# Fitting a nanobody to a Photobacterium gamma-glutamylcyclotransferase family protein

How do you bind a surface that is both oily and charged? Our target, a gamma-glutamylcyclotransferase family protein from Photobacterium, displays tryptophan, phenylalanine and leucine beside a cluster of glutamates. Covering nonpolar groups generally pays, while taking water away from a carboxylate carries a cost.

Target sequence: MKVFVYGTLREGEANAGFLKGAVKLGKERLAEGYMLYSLGTYPGAITSPDGGPLWGEVYQINACILQALDWLEEYPVEYDRVEISTSYGKAWIYLYNPSVSNLPVIESGDWCQRID

Starting nanobody: QVQLQESGGGLVQAGGSLRLSCAASGSIFSIMVFGWYRQAPGKQRELLASIRPKGRTIYADSVKDRFTISRDNAKNTVYLQINSLKPEDTAVYYCNSEEFTELGDIEEYWGQGTQVTVSS

The structures and binding changes here are all computed, with none measured in a laboratory. Residues are numbered sequentially along each chain, without an antibody numbering scheme.

At the start, the binder's CDR1 loop rests on target Phe18 and Trp71, CDR2 reaches from Phe18 across to Glu73 and Glu74, and CDR3 lies against the helix bearing Gln67, Ala68 and Trp71. Each trial alters the current lead, the best binder so far.

## Trial 1: P53E

What verdict would you give P53E for binding the target?

Prediction: Unfavourable; modelled binding goes down. Pro53, in CDR2, sits against target Phe18 and Leu72. With glutamate, no reliable bound arrangement emerges, plausibly because a charge is costly among these nonpolar neighbours. We keep the starting design.

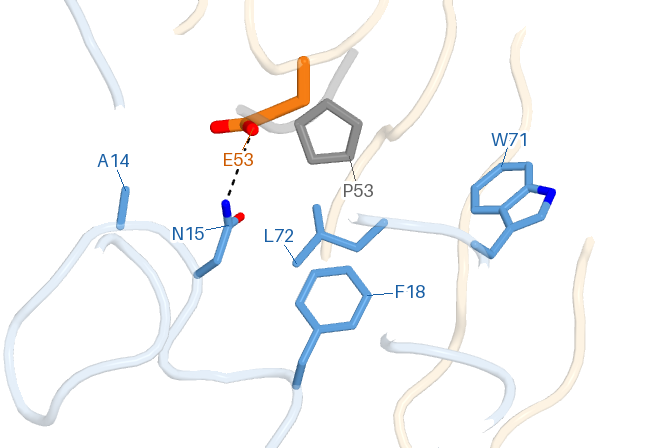
P53E near target Phe18, Trp71 and Leu72, with the old side chain gray, the new one orange and target residues blue. Each close-up shows one of several predicted models, with close polar atoms joined by dashes; the discussion ignores those that don't recur across predictions.

## Trial 2: I31Y

Can I31Y be regarded as beneficial for engaging the target?

Prediction: Yes, the expected benefit is large. Ile31 in CDR1 touches target Phe18. Tyrosine keeps that contact, extends over Gly17 and hydrogen-bonds to its backbone, so the longer aromatic side chain seems to fit this helix better. Elsewhere, binder Arg56 now meets target Glu78, and binder Ile106 meets target Trp71. This becomes the current lead.

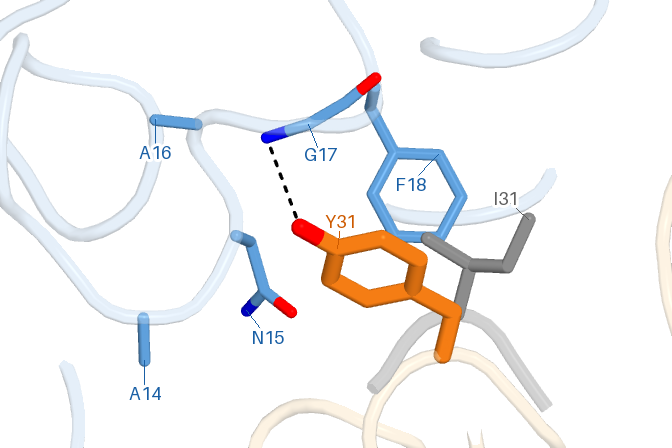
I31Y beside target Gly17 and Phe18.

## Trial 3: R52Q+E99T

Would R52Q+E99T hurt the binder's grip?

Prediction: Yes, it should weaken binding. In CDR2, Arg52 forms a salt bridge with target Glu74 and a hydrogen bond to the Trp71 backbone; glutamine merely rests against Glu74. In CDR3, Glu99 only grazes target Trp71, and threonine makes no lasting contact. Losing arginine is the likelier cause, though the swaps are not separated. We keep neither.

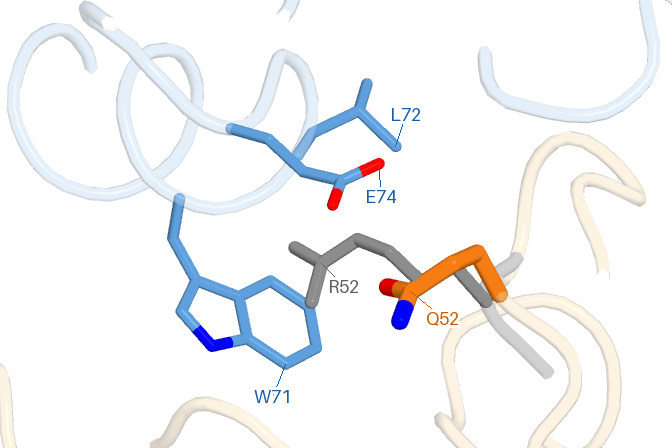
R52Q beside target Trp71, Leu72 and Glu74.

## Trial 4: F100L

How would you rate F100L: helps, hurts, or neutral?

Prediction: Neutral. Phe100 in CDR3 covers target Gln67, Ala68 and Trp71. Leucine gives up Gln67 but retains the others, suggesting that an aromatic ring is dispensable here. The current lead stands.

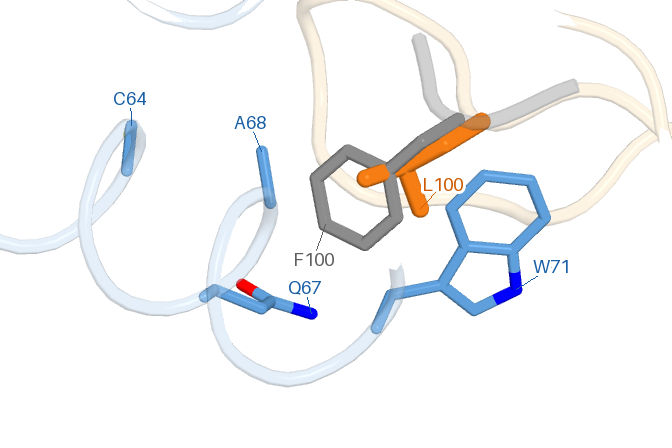
F100L against target Gln67, Ala68 and Trp71.

## Trial 5: R52I

Would you expect R52I to destabilise the complex?

Prediction: Yes, probably severely. Isoleucine can supply neither binder Arg52's salt bridge to target Glu74 nor its hydrogen bond to the Trp71 backbone. That may be why the variant cannot be placed with confidence. Arginine stays.

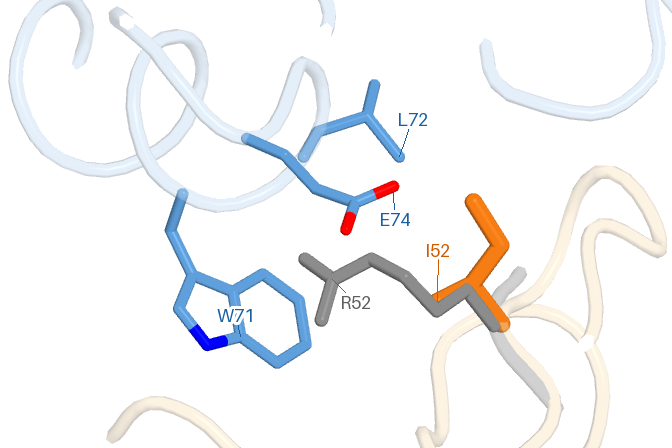
R52I laid onto the earlier design's pose, near target Trp71 and Glu74.

## Trial 6: V33L+P53L

What is your verdict on V33L+P53L?

Prediction: Unfavourable; computed binding falls. In the current lead, Val33 of CDR1 touches target Trp71, while Pro53 of CDR2 touches Trp71 and Leu72. The leucines keep those partners, but binder Arg52 loses its hydrogen bond to target Trp71, and binder Arg56 and Ile106 lose contact with target Tyr42 and Trp71, respectively. Extra bulk at either position may nudge the loops out of place. We drop the pair.

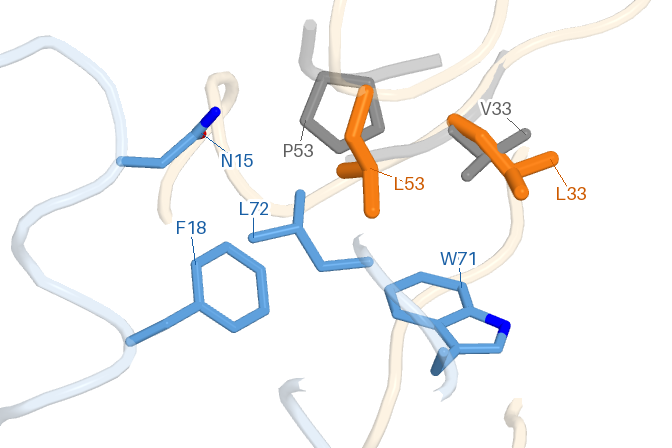
V33L+P53L near target Phe18, Trp71 and Leu72.

## Trial 7: R56H

Can we regard R56H as beneficial?

Prediction: No, it is expected to be detrimental. Arg56 in CDR2 now forms salt bridges with target Glu74 and Glu78. Histidine preserves the packing against Tyr42 and Glu78 and hydrogen-bonds to Glu74, but the bridges are gone. A shorter, mostly neutral side chain seems a poorer match for this acidic patch, so we retain arginine.

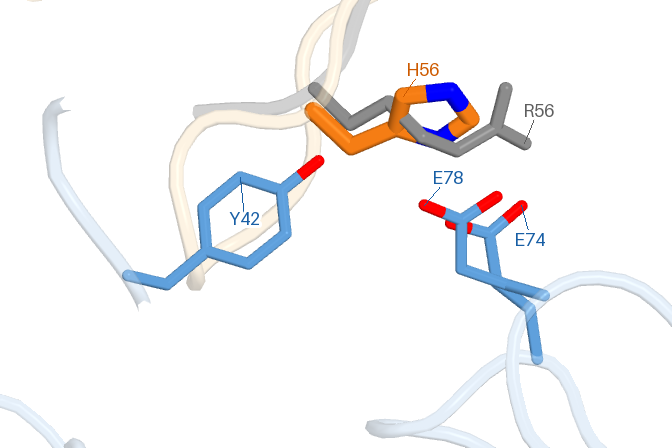
R56H among target Tyr42, Glu74 and Glu78.

## Trial 8: F100L+I106V

Would F100L+I106V loosen the binder's hold?

Prediction: No, modelled binding holds roughly steady. Both swaps lie in CDR3. Leu100 again lets go of target Gln67, and shortening binder Ile106 to valine leaves only a glancing touch on target Trp71. These contacts appear to contribute little. Neither swap is adopted.

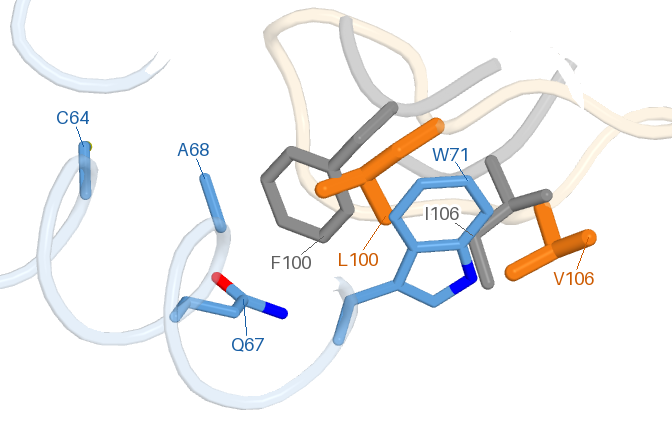
F100L+I106V near target Gln67, Ala68 and Trp71.

## Trial 9: R56G

Does R56G help, hurt, or make no difference?

Prediction: It hurts greatly. Glycine removes the whole binder side chain that reaches target Tyr42, Glu74 and Glu78, and the binding geometry becomes uncertain. Lost charge pairing is a likely reason, perhaps compounded by a floppier loop. The current lead is unchanged.

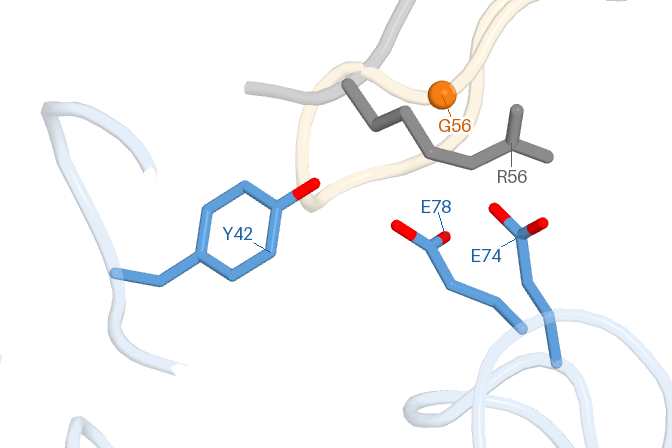
R56G near target Tyr42, Glu74 and Glu78.

## Trial 10: K54Y+F100Q

Do you expect K54Y+F100Q to destabilise the complex?

Prediction: Yes, it is likely far less stable. Lys54 in CDR2 lies against target Tyr42 and Leu72, pairs with Glu73 and hydrogen-bonds through its backbone to Thr41. Tyrosine removes the charge, while glutamine replaces binder Phe100 with a polar group where target Ala68 and Trp71 were covered. No dependable complex emerges, and either swap could be responsible. Both are discarded.

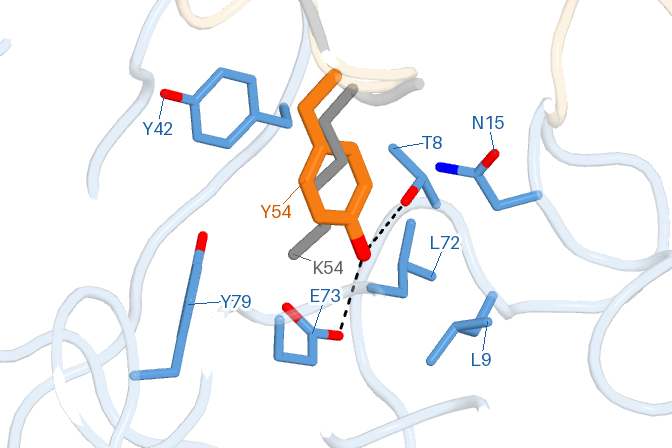
K54Y among target Tyr42, Leu72, Glu73 and Tyr79.

## Trial 11: V33A+F100I

What verdict would you give V33A+F100I?

Prediction: Favourable; modelled binding goes up. Binder Ala33 still touches target Trp71, and binder Ile100 keeps phenylalanine's partners, target Gln67, Ala68 and Trp71. What is new is that binder Arg52 also leans on that tryptophan. Smaller side chains may let the loops settle around it, though we cannot credit either swap alone. Both enter the current lead.

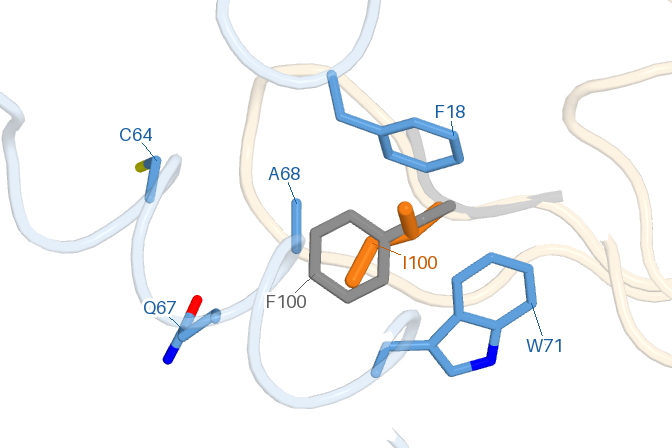
F100I against target Gln67, Ala68 and Trp71.

## Trial 12: R56L

Is R56L beneficial for engaging the target?

Prediction: No, it is computed to be strongly detrimental. Leucine at binder position 56 touches target Tyr42, Glu74, Glu78 and Tyr79, and binder Glu98 gains packing and a hydrogen bond with target Trp71. Yet arginine's salt bridges vanish. Covering carboxylates without a countercharge probably costs more than the added contact repays. We keep arginine.

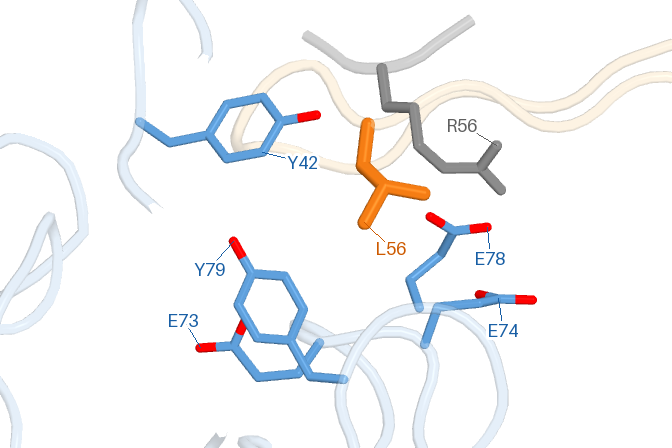
R56L among target Tyr42, Glu74, Glu78 and Tyr79.

## Trial 13: R52Y+I100N

Would R52Y+I100N hurt the binder's grip?

Prediction: Yes, binding is expected to weaken sharply. Tyrosine cannot reproduce binder Arg52's salt bridge to target Glu74, and asparagine is a polar substitute for binder Ile100 against target Ala68 and Trp71. The variant has no convincing placement, so these explanations remain inferences, and we cannot divide the blame. Neither swap stays.

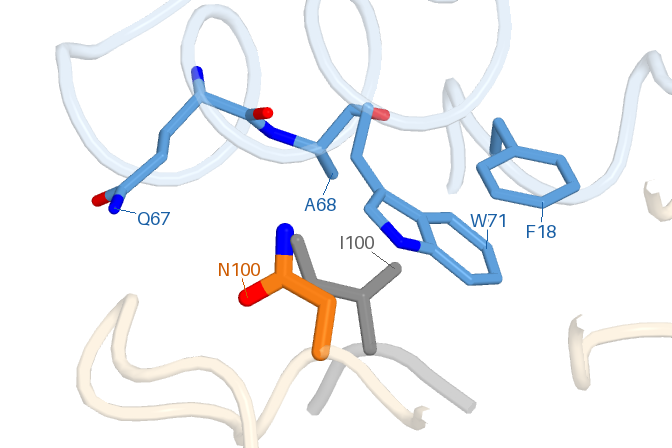
I100N near target Gln67, Ala68 and Trp71.

## Trial 14: R56A+E98T

How do you rate R56A+E98T: helps, hurts, or neutral?

Prediction: Hurts, by a wide margin. Alanine removes binder Arg56's link to target Glu74 and Glu78, whereas threonine replaces Glu98 of CDR3, which only brushes target Trp71. The bound arrangement is unresolved. Earlier trials point to the arginine, without clearing the other swap. We set both aside.

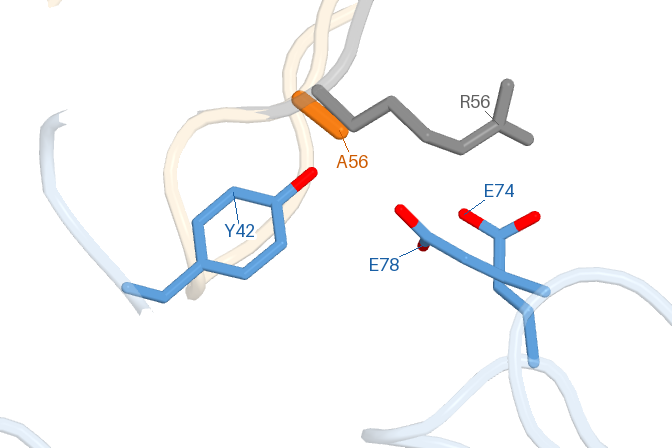
R56A near target Tyr42, Glu74 and Glu78.

## Trial 15: P53V

Would you expect P53V to destabilise the complex?

Prediction: No, the complex is likely stabilised. Binder Pro53 touches target Trp71 and Leu72; valine keeps them and also reaches Phe18, although binder Arg52 stops packing against the tryptophan. A compact, branched side chain seems to fill this nonpolar spot well. Leucine may have been too long, but we saw it only alongside another swap. Valine joins the current lead.

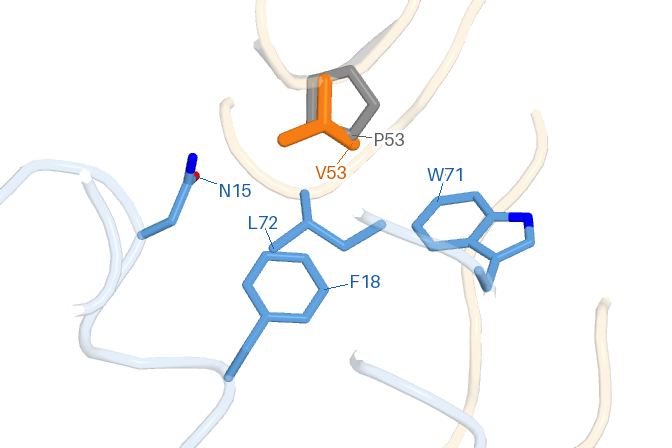
P53V among target Phe18, Trp71 and Leu72.

## Trial 16: R56Y

What is your verdict on R56Y?

Prediction: Unfavourable; computed binding declines. Tyrosine stays against target Glu78 but forfeits arginine's salt bridges to it and Glu74. The hydrogen bonds from binder Arg52 to target Trp71 and from binder Lys54 to target Thr41 also disappear, suggesting a disturbance along CDR2. The swap is dropped.

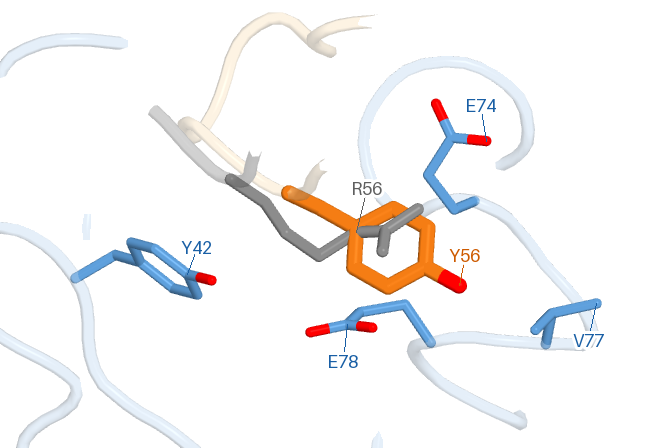
R56Y near target Tyr42, Glu74 and Glu78.

## Trial 17: E102L

Can E102L be counted as beneficial?

Prediction: No, it looks inconsequential. Glu102 in CDR3 scarcely reaches target Cys64, and leucine only skims Lys20 and Cys64. This position is probably too peripheral for its chemistry to matter much. Glutamate remains.

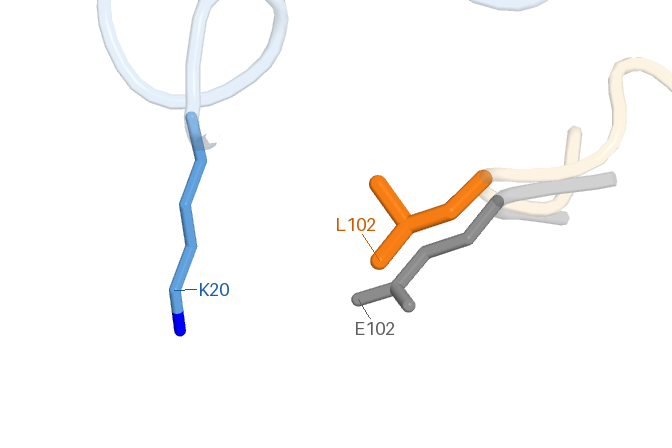
E102L near target Lys20.

## Trial 18: A33M

Would A33M weaken the binder's hold?

Prediction: No, binding is expected to stay about level. Alanine and methionine at this CDR1 position both contact target Trp71. Flexible methionine may simply bend to fit, so small size does not appear essential here. We stay with alanine.

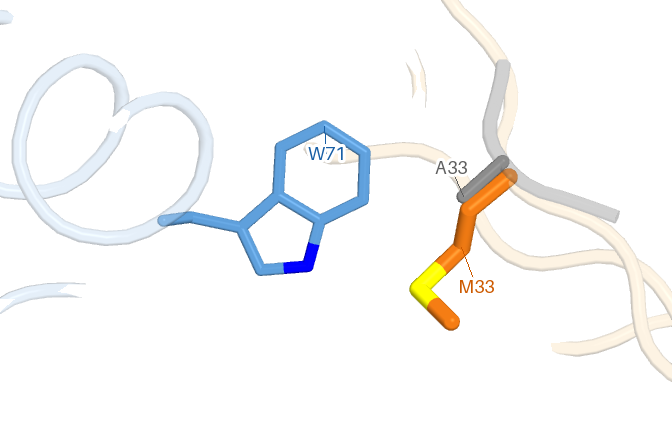
A33M beside target Trp71.

## Trial 19: Y31F

Does Y31F help, hurt, or come out neutral?

Prediction: Neutral. Phenylalanine in CDR1 covers target Gly17 and Phe18 as tyrosine does, but lacks the hydroxyl that bonds to the Gly17 backbone. The earlier gain at this position therefore probably owes more to the ring than to the hydrogen bond. The current lead keeps tyrosine.

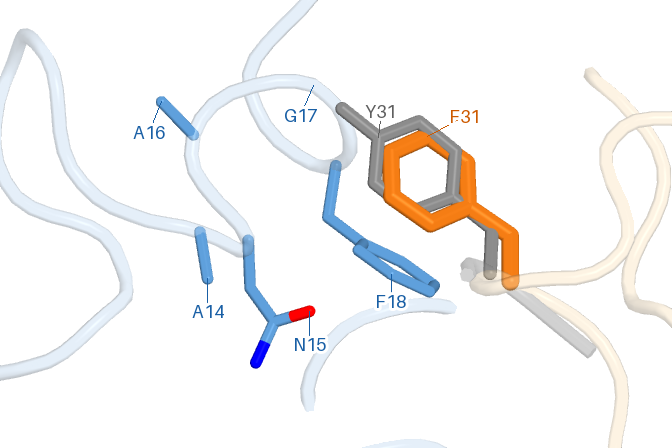
Y31F beside target Gly17 and Phe18.

## The resulting design: I31Y+V33A+P53V+F100I

The best design overall carries I31Y+V33A+P53V+F100I. It is predicted to bind far better than the starting nanobody, and its interface is modelled with confidence.

Final sequence: QVQLQESGGGLVQAGGSLRLSCAASGSIFSYMAFGWYRQAPGKQRELLASIRVKGRTIYADSVKDRFTISRDNAKNTVYLQINSLKPEDTAVYYCNSEEITELGDIEEYWGQGTQVTVSS

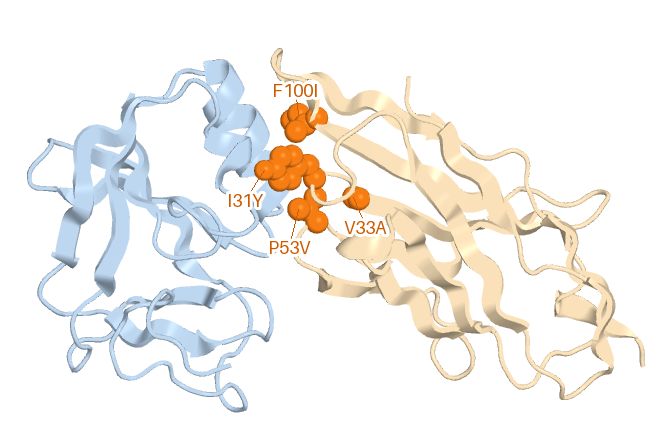
The whole final complex, with the target pale blue, the binder pale orange and side chains that differ from the start as orange spheres.

## What does this target want from a binder?

The predictions favour positive charge in CDR2 facing the target's acids: binder Arg52 with target Glu74, Lys54 with Glu73, and Arg56 with Glu74 and Glu78. Every variant lacking either arginine fares worse. The case for binder Lys54 is less direct, because it is replaced only in a pair of swaps.

On the nonpolar side, they favour an aromatic ring at binder position 31 over target Gly17 and Phe18, and valine at binder position 53 among target Phe18, Trp71 and Leu72. Binder positions 33 and 100 suit hydrophobic side chains around that tryptophan, with alanine and isoleucine favoured together and some latitude in size. Binder positions 102 and 106 seem tolerant of the swaps tried.

The same predictions argue against trading salt bridges for extra packing, placing an acid at binder position 53, or putting leucines at 33 and 53 together. Polar side chains at binder position 100 also deserve caution, although they appear only alongside the loss of a CDR2 charge.